Substitutions in a nanobody designed against a replication-relaxation family protein

The target is a replication-relaxation family protein from Bacillota: MVYRFRFCLSRHILFLASFSGNRACDRRLKILVDHGYLKRKKILYGIPYLYYLSTSGMRFIHVKAKEENIRIDQIHHDIALLDSLPLLIEKYHFSLSSMTTERELHIEDGFGVRKHHPDLVFQNDNESYAIEIELNLKTKSRLFKNIEDNYLHYDHQIWVVPLAQIKIQNILKESLEKYDNIEVVLLESFMS

The starting nanobody, numbered sequentially rather than by an antibody scheme, is: DVQLVESGGGLVQPGGSLRLSCAASGRTSSIRAMGWFRQAPGKEREFIGAISVSTGRTYYALSEKGRFTISRDNSKNTLYLQMNSLRPEDTAVYYCAAVADDRSRNSDPIYWGQGTLVTVSS

Backbone model:
Amino acid sequence: MVYRFRFCLSRHILFLASFSGNRACDRRLKILVDHGYLKRKKILYGIPYLYYLSTSGMRFIHVKAKEENIRIDQIHHDIALLDSLPLLIEKYHFSLSSMTTERELHIEDGFGVRKHHPDLVFQNDNESYAIEIELNLKTKSRLFKNIEDNYLHYDHQIWVVPLAQIKIQNILKESLEKYDNIEVVLLESFMS
Amino acid sequence: DVQLVESGGGLVQPGGSLRLSCAASGRTSSIRAMGWFRQAPGKEREFIGAISVSTGRTYYALSEKGRFTISRDNSKNTLYLQMNSLRPEDTAVYYCAAVADDRSRNSDPIYWGQGTLVTVSS
Repeated sequence: MVYRFRFCLSRHILFLASFSGNRACDRRLKILVDHGYLKRKKILYGIPYLYYLSTSGMRFIHVKAKEENIRIDQIHHDIALLDSLPLLIEKYHFSLSSMTTERELHIEDGFGVRKHHPDLVFQNDNESYAIEIELNLKTKSRLFKNIEDNYLHYDHQIWVVPLAQIKIQNILKESLEKYDNIEVVLLESFMS
Repeated sequence: DVQLVESGGGLVQPGGSLRLSCAASGRTSSIRAMGWFRQAPGKEREFIGAISVSTGRTYYALSEKGRFTISRDNSKNTLYLQMNSLRPEDTAVYYCAAVADDRSRNSDPIYWGQGTLVTVSS
């Protein structure tokens, strides 16, 4: 499960691996780190250790992927995705087995090709869904391009936006006039 | 629909404290999150913080420096903002917001109160 994401916090692994409690999860993580199958880093003040697979861990589970470089600019985004996942699963009725992550979507891109992909996709009732976690507005043109790309490739696009981001919310609501498959939901409703 | 009514605003001296309340009524079972905003004269509306109804977890704007505390009474459907060590620059109209889950719409609706004025002045 950890390899499906760039990294996980211990609370995410507790959920993803269905541990009975924090103590059992922490003990297992220590064993995997001590034996070199997992690595951990503390990159930002106030954020717990980030756990990710080592090269040895990838070989042990027979995954042919390169060790992911954890980018500081993505840490808050990826934590928000992982923190919101349990309640998103509950609301939209998908599962860890039925979803595809952004990282998994990029595996099918050609070498040297980087296409836009949503943070998460799933299918329900023969309709495709894209989920986007949008914490900050980078540029309006990039947001519009991603909205249009999602409209072309998915039956539904769900945008998860912080309550604080009024500008992003307004852009998405205005875009409903042109792209009728947009659903805007607030991040704080899903944070666990 | 959800109705929000803020109260507790008024005049306070610098260094003082106030507790704002936001009472929710109507379809309160649909509320998934609540939050506080403020708007000073001539400025844009500024996010203060929010609370998740399902988990009770609170989130604050980075500009918030620990002087404000958000809490909620589930039995009364009332959101609180405790403001301590008030400064003249905290003078603003304070708004309550609630996020509801409404499957009949493409966007979850956000309900706003009418606001309560807080004036920090000697």

Every structure and binding effect described here is a computational prediction, not a measurement.

By the model's reckoning, the Y59F mutant is a stronger binder than the starting design. In CDR2, the tyrosine rests against target M191, while the phenylalanine meets both M191 and E188. Only a hydroxyl is removed, which suggests that this polar group fits poorly at the tip of the ring. The mutant becomes the running best.

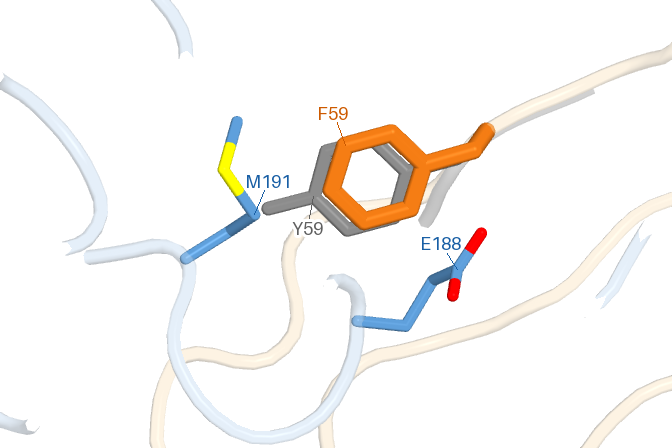
Y59F, with the old side chain in gray, the new one in orange and target residues E188 and M191 in blue. Dashes in these pictures mark polar contacts in a single prediction; the discussion ignores those that don't recur across predictions.

Applied to this binder, S52A/T55Y is predicted to be beneficial for binding, and both CDR2 substitutions are kept. Position 52 trades a hydrogen bond to the backbone of target E188 for light contact with E188 and M191. Position 55 loses its hydrogen bond to the target M191 backbone, but stays against S192 and reaches L87. Aromatic contact with leucine may repay the lost bonds, although neither substitution is tested alone.

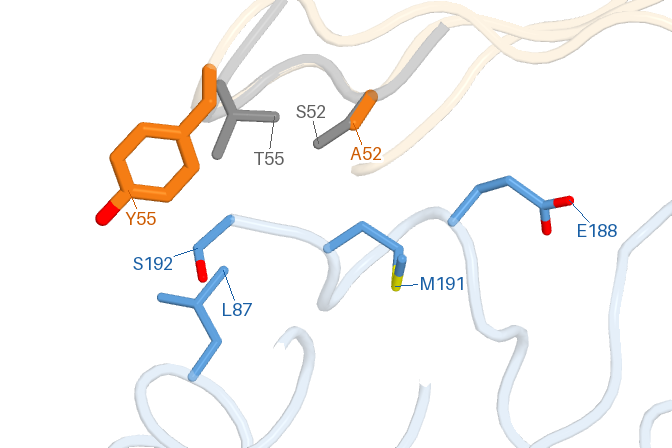
S52A/T55Y with target L87, E188, M191 and S192.

When N106R/P109T is introduced into CDR3, predicted binding improves, and the pair is carried forward. N106 touches target L176 and forms a backbone hydrogen bond with V184, whereas R106 only grazes K91 and E183. Position 109 makes no lasting contact either way. Binder D108 exchanges its salt bridge to target K91 for packing against L186 and a hydrogen bond to its backbone, so the benefit may come from a resettled loop.

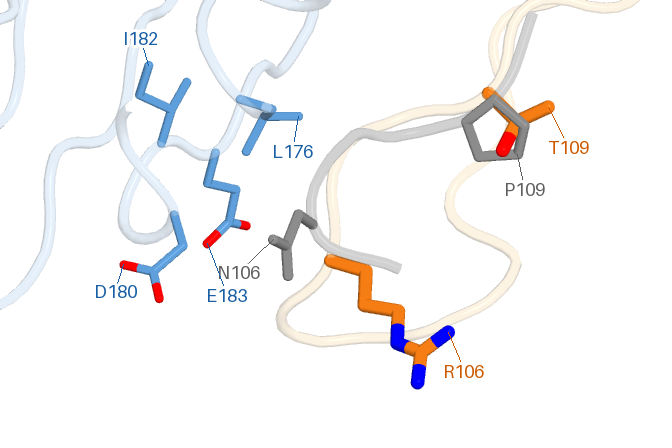
N106R/P109T with target L176, D180, I182 and E183.

The R32E/I110L mutant's computed binding falls far below that of the running best. Beforehand, R32 in CDR1 lies against target S189, and I110 in CDR3 against L163 and L186. The mutant cannot be placed reliably, so the effects of charge reversal and altered branching remain unresolved.

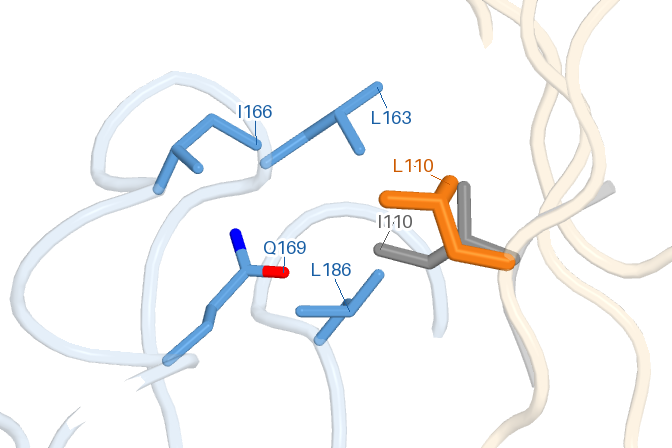
I110L with target L163, I166, Q169 and L186.

Adding F59Y/D101G to the binder should make binding much weaker. The restored tyrosine loses target E188, and glycine removes the CDR3 salt bridge to target K91. Binder R57 also loses its salt bridge to target D83 and its hydrogen bond to the S192 backbone. New framework contacts, from F37 to target A164 and E44 to target K167, apparently cannot compensate.

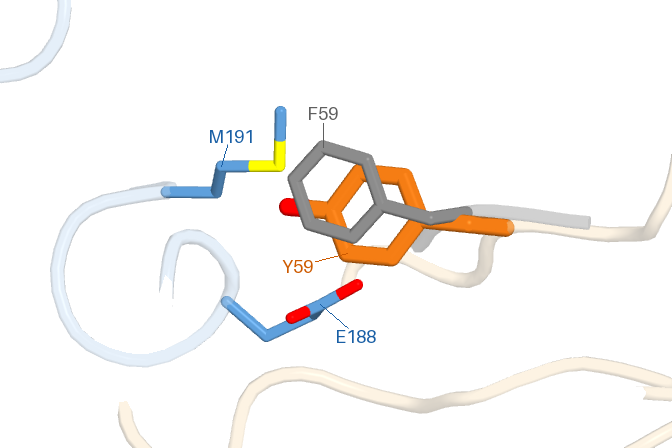
F59Y with target E188 and M191.

The model rates the A52Y mutant a far weaker binder than the running best. Alanine just brushes target E188 and M191, and with tyrosine no dependable complex emerges. A site that accepts serine and alanine may simply lack room for a ring.

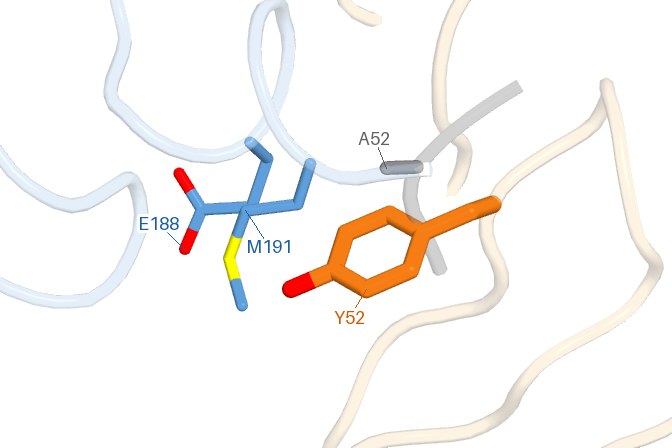
A52Y with target E188 and M191.

Y55N/D108W is predicted to be highly detrimental to binding. In the running best, Y55 leans on target S192, while D108 lies along V185 and L186 and hydrogen-bonds to the backbone at V184 and L186. The mutant's placement is uncertain, leaving open whether the lost ring, the bulky tryptophan or both are responsible.

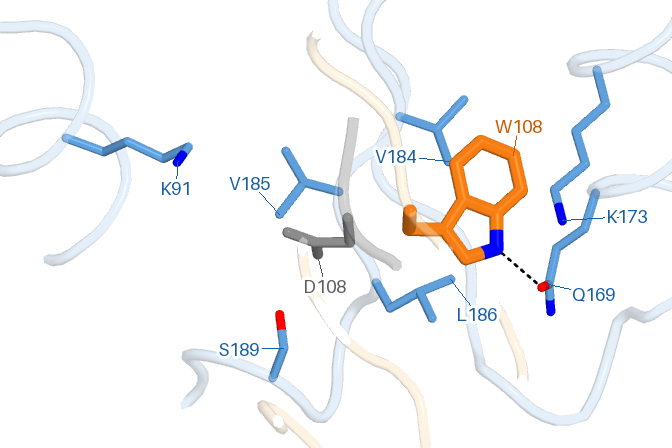
D108W with nearby target residues, including V184, V185 and L186.

When S107M is introduced into the running best, modelled binding holds steady. Serine touches target V184 and hydrogen-bonds to its backbone. Methionine gives up that bond but extends to Q169, K173 and L176, while binder Y55 and R106 pick up target L87 and L176, respectively. The broader contact brings no evident advantage, and serine stays.

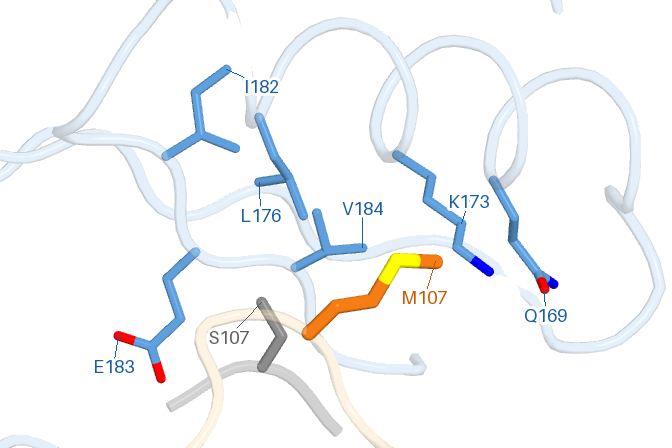
S107M with nearby target residues, including Q169, K173, L176 and V184.

In predicted binding, the G35I mutant greatly underperforms the running best. The CDR1 glycine sits at the edge of contact with target L163, and the mutant finds no convincing position on the target. Although isoleucine suits leucine chemically, it probably crowds a space that glycine leaves open.

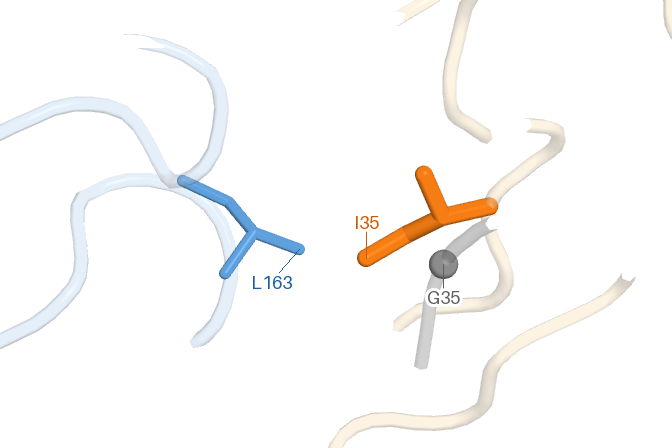
G35I with target L163.

Adding R105H is expected to make binding no different. Arginine and histidine both merely skim target K91 and E183, suggesting that this CDR3 side chain is peripheral. The running best keeps arginine.

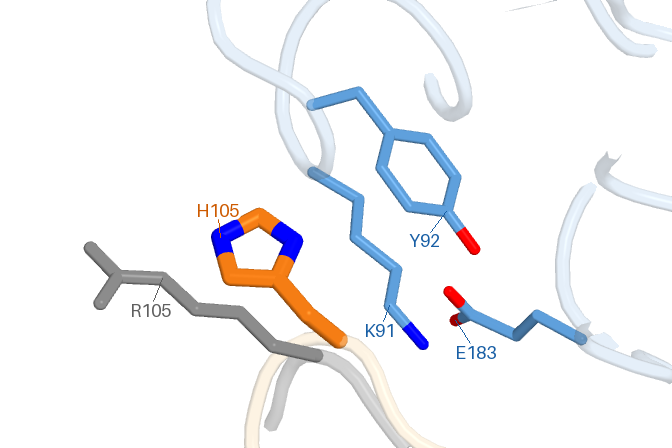
R105H with target K91, Y92 and E183.

By the model's reckoning, D101Y/D108T gives a much weaker binder. It replaces one aspartate that pairs with target K91 and another that holds the target strand from V184 to L186. Disturbing both attachments could unseat CDR3, but there is no trustworthy structure of the complex to show this.

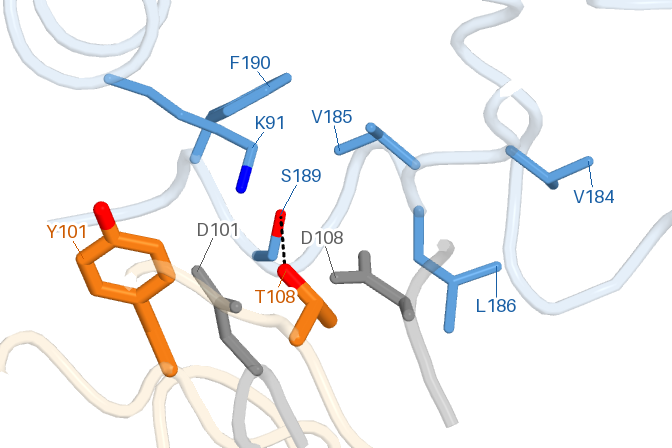
D101Y/D108T with nearby target residues, including K91, V184, V185 and L186.

Applied to the running best, D101I/R105K is predicted to be detrimental to binding. Isoleucine cannot form the salt bridge to target K91, and lysine loses arginine's faint contacts with K91 and E183, although binder F37 gains target A164. Since position 105 tolerates histidine, the loss of aspartate is the likelier cause.

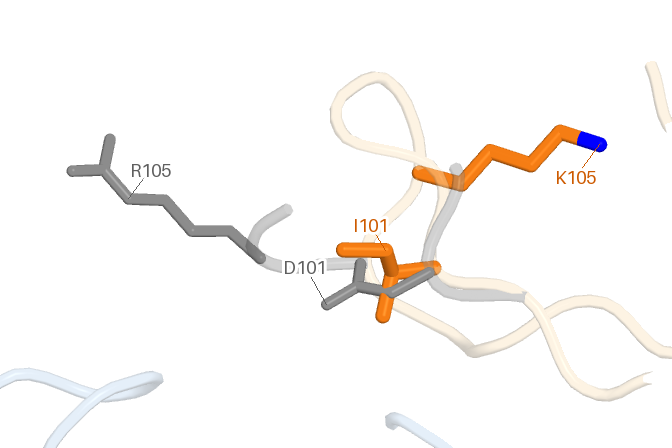
D101I/R105K, with the old binder laid onto the new pose and no target residue near enough to draw.

When I110Y is introduced, computed binding declines sharply. Isoleucine nestles against target L163 and L186, whereas the mutant has no reliable bound arrangement. These leucines plausibly suit a compact aliphatic partner better than a long ring with a polar tip.

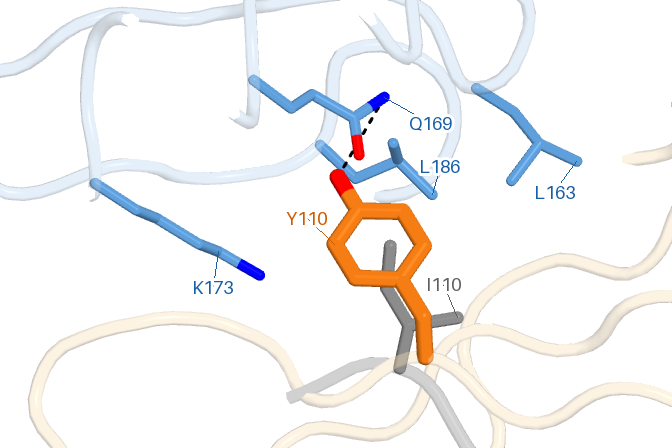
I110Y with target L163, Q169, K173 and L186.

The F59Y/I110L mutant's predicted binding trails the running best by a wide margin. Tyrosine again loses target E188, and leucine keeps target L163 but not L186. Binder D108 also stops packing against L186, and binder R57 loses its hydrogen bond to target S192. Shape may matter as much as hydrophobicity at position 110, though reversing the favorable Y59F probably contributes.

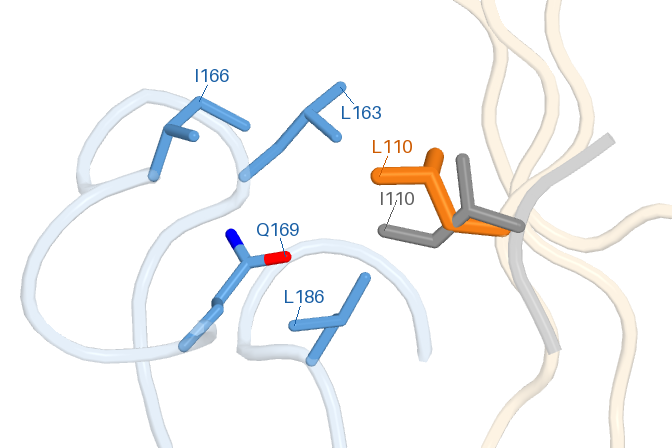
I110L with target L163, I166, Q169 and L186.

Adding A33L/D101N is expected to make binding weaker. In CDR1, leucine keeps alanine's contact with target E188 and adds S189, but neutral asparagine reduces the K91 salt bridge to a glancing touch. Binder R57 loses its bonds to target D83 and S192, along with an unfavorable approach to R11. The lost bonds seem to outweigh new contacts from binder E44 and R106 to target K167 and Y92.

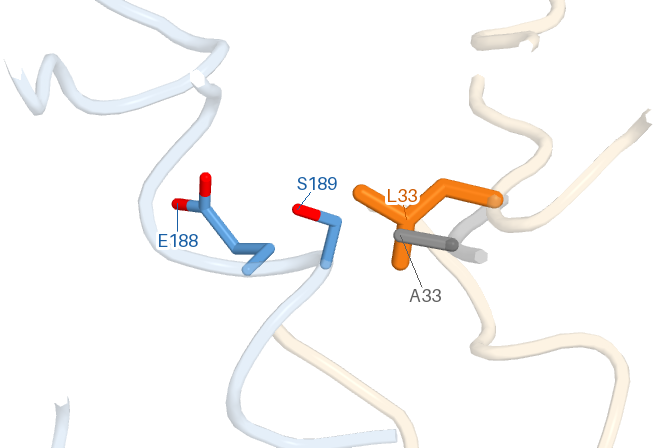
A33L with target E188 and S189.

The model finds F59T/S107G about as good a binder as the running best, which is retained. Threonine loses target M191 and only brushes E188, while glycine replaces serine's hold on target V184 with faint contacts along that strand. Binder F37 and Y55 gain target A164 and L87, perhaps in compensation. A ring at position 59 appears dispensable here.

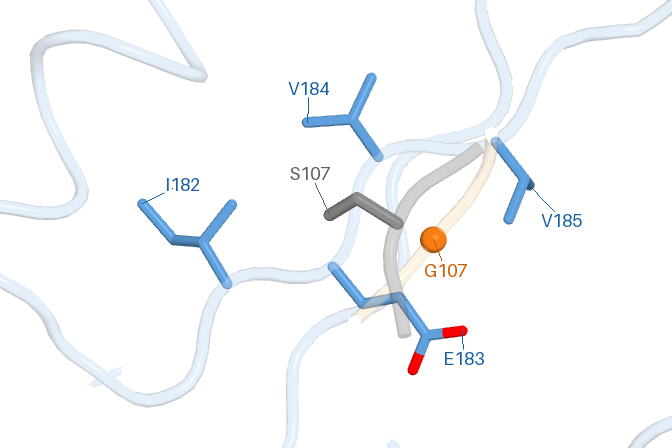
S107G with target I182, E183, V184 and V185.

On its own, S107G is predicted to be neutral for binding and is not adopted. Serine's hydrogen bond to target V184 gives way to one from the glycine backbone to E183, and binder R106 gains one to the target D180 backbone. This implies that F59T is also roughly neutral, so phenylalanine's advantage over tyrosine may owe more to the missing hydroxyl than to added packing.

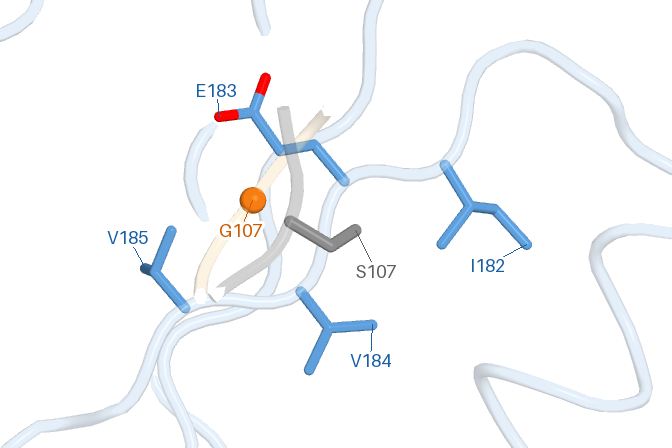
S107G with target I182, E183, V184 and V185.

When R32L/D108F is introduced, predicted binding improves, and both substitutions are kept. Leucine only grazes target L186 and S189, loosening arginine's contact with the latter. Phenylalanine loses aspartate's hydrogen bonds to the target strand but lies against V161, Q169, K173, V184, V185 and L186, with its backbone bonding to K173. The nanobody shifts: its Y55, L62 and R106 gain target L87, H76 and D180, while its A33 leaves target E188 and its D101 and S107 lose their bonds to target K91 and V184. Burial of the ring plausibly drives the gain, though no mutant isolates it.

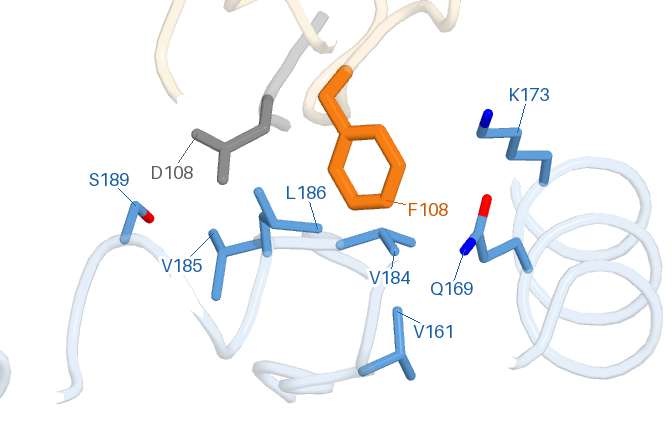
D108F with nearby target residues, including V161, Q169, K173, V184, V185 and L186.

The overall best design, R32L/S52A/T55Y/Y59F/N106R/D108F/P109T, has a confidently modelled interface and is predicted to bind far better than the start: DVQLVESGGGLVQPGGSLRLSCAASGRTSSILAMGWFRQAPGKEREFIGAIAVSYGRTFYALSEKGRFTISRDNSKNTLYLQMNSLRPEDTAVYYCAAVADDRSRRSFTIYWGQGTLVTVSS

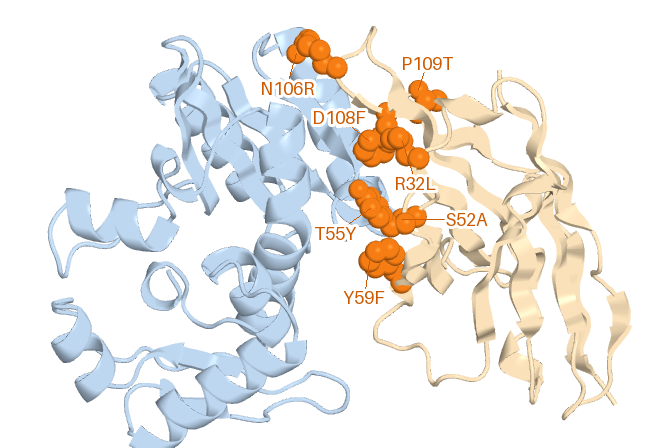
The final complex, with the target in pale blue, the binder in pale orange and side chains that differ from the start as orange spheres.

The predictions favor a binder that covers the target's nonpolar surface with well-fitted side chains. Binder F37, F47, V99 and I110 gather around target L163, and phenylalanine at 108 lies between the V184 to L186 strand and the helix bearing Q169 and K173. Binder R106 adds hydrogen bonds to the target backbone at L176, D180, I182 and V184. In CDR2, the favored combination is a small residue at 52, tyrosine at 55 against target L87, arginine at 57 paired with target D83, and phenylalanine at 59 against target E188 and M191, where threonine also seems tolerated. Binder positions 105 and 107 accept the substitutions tried without benefit.

The predictions disfavor bulk at binder positions 35 and 52 and tyrosine at 59 or 110. Leucine at 110 and tryptophan or threonine at 108 are also suspect, though seen only in double mutants. Every pair that replaces binder D101 fares worse, so aspartate is the safer choice there, even though the final pose does without its salt bridge.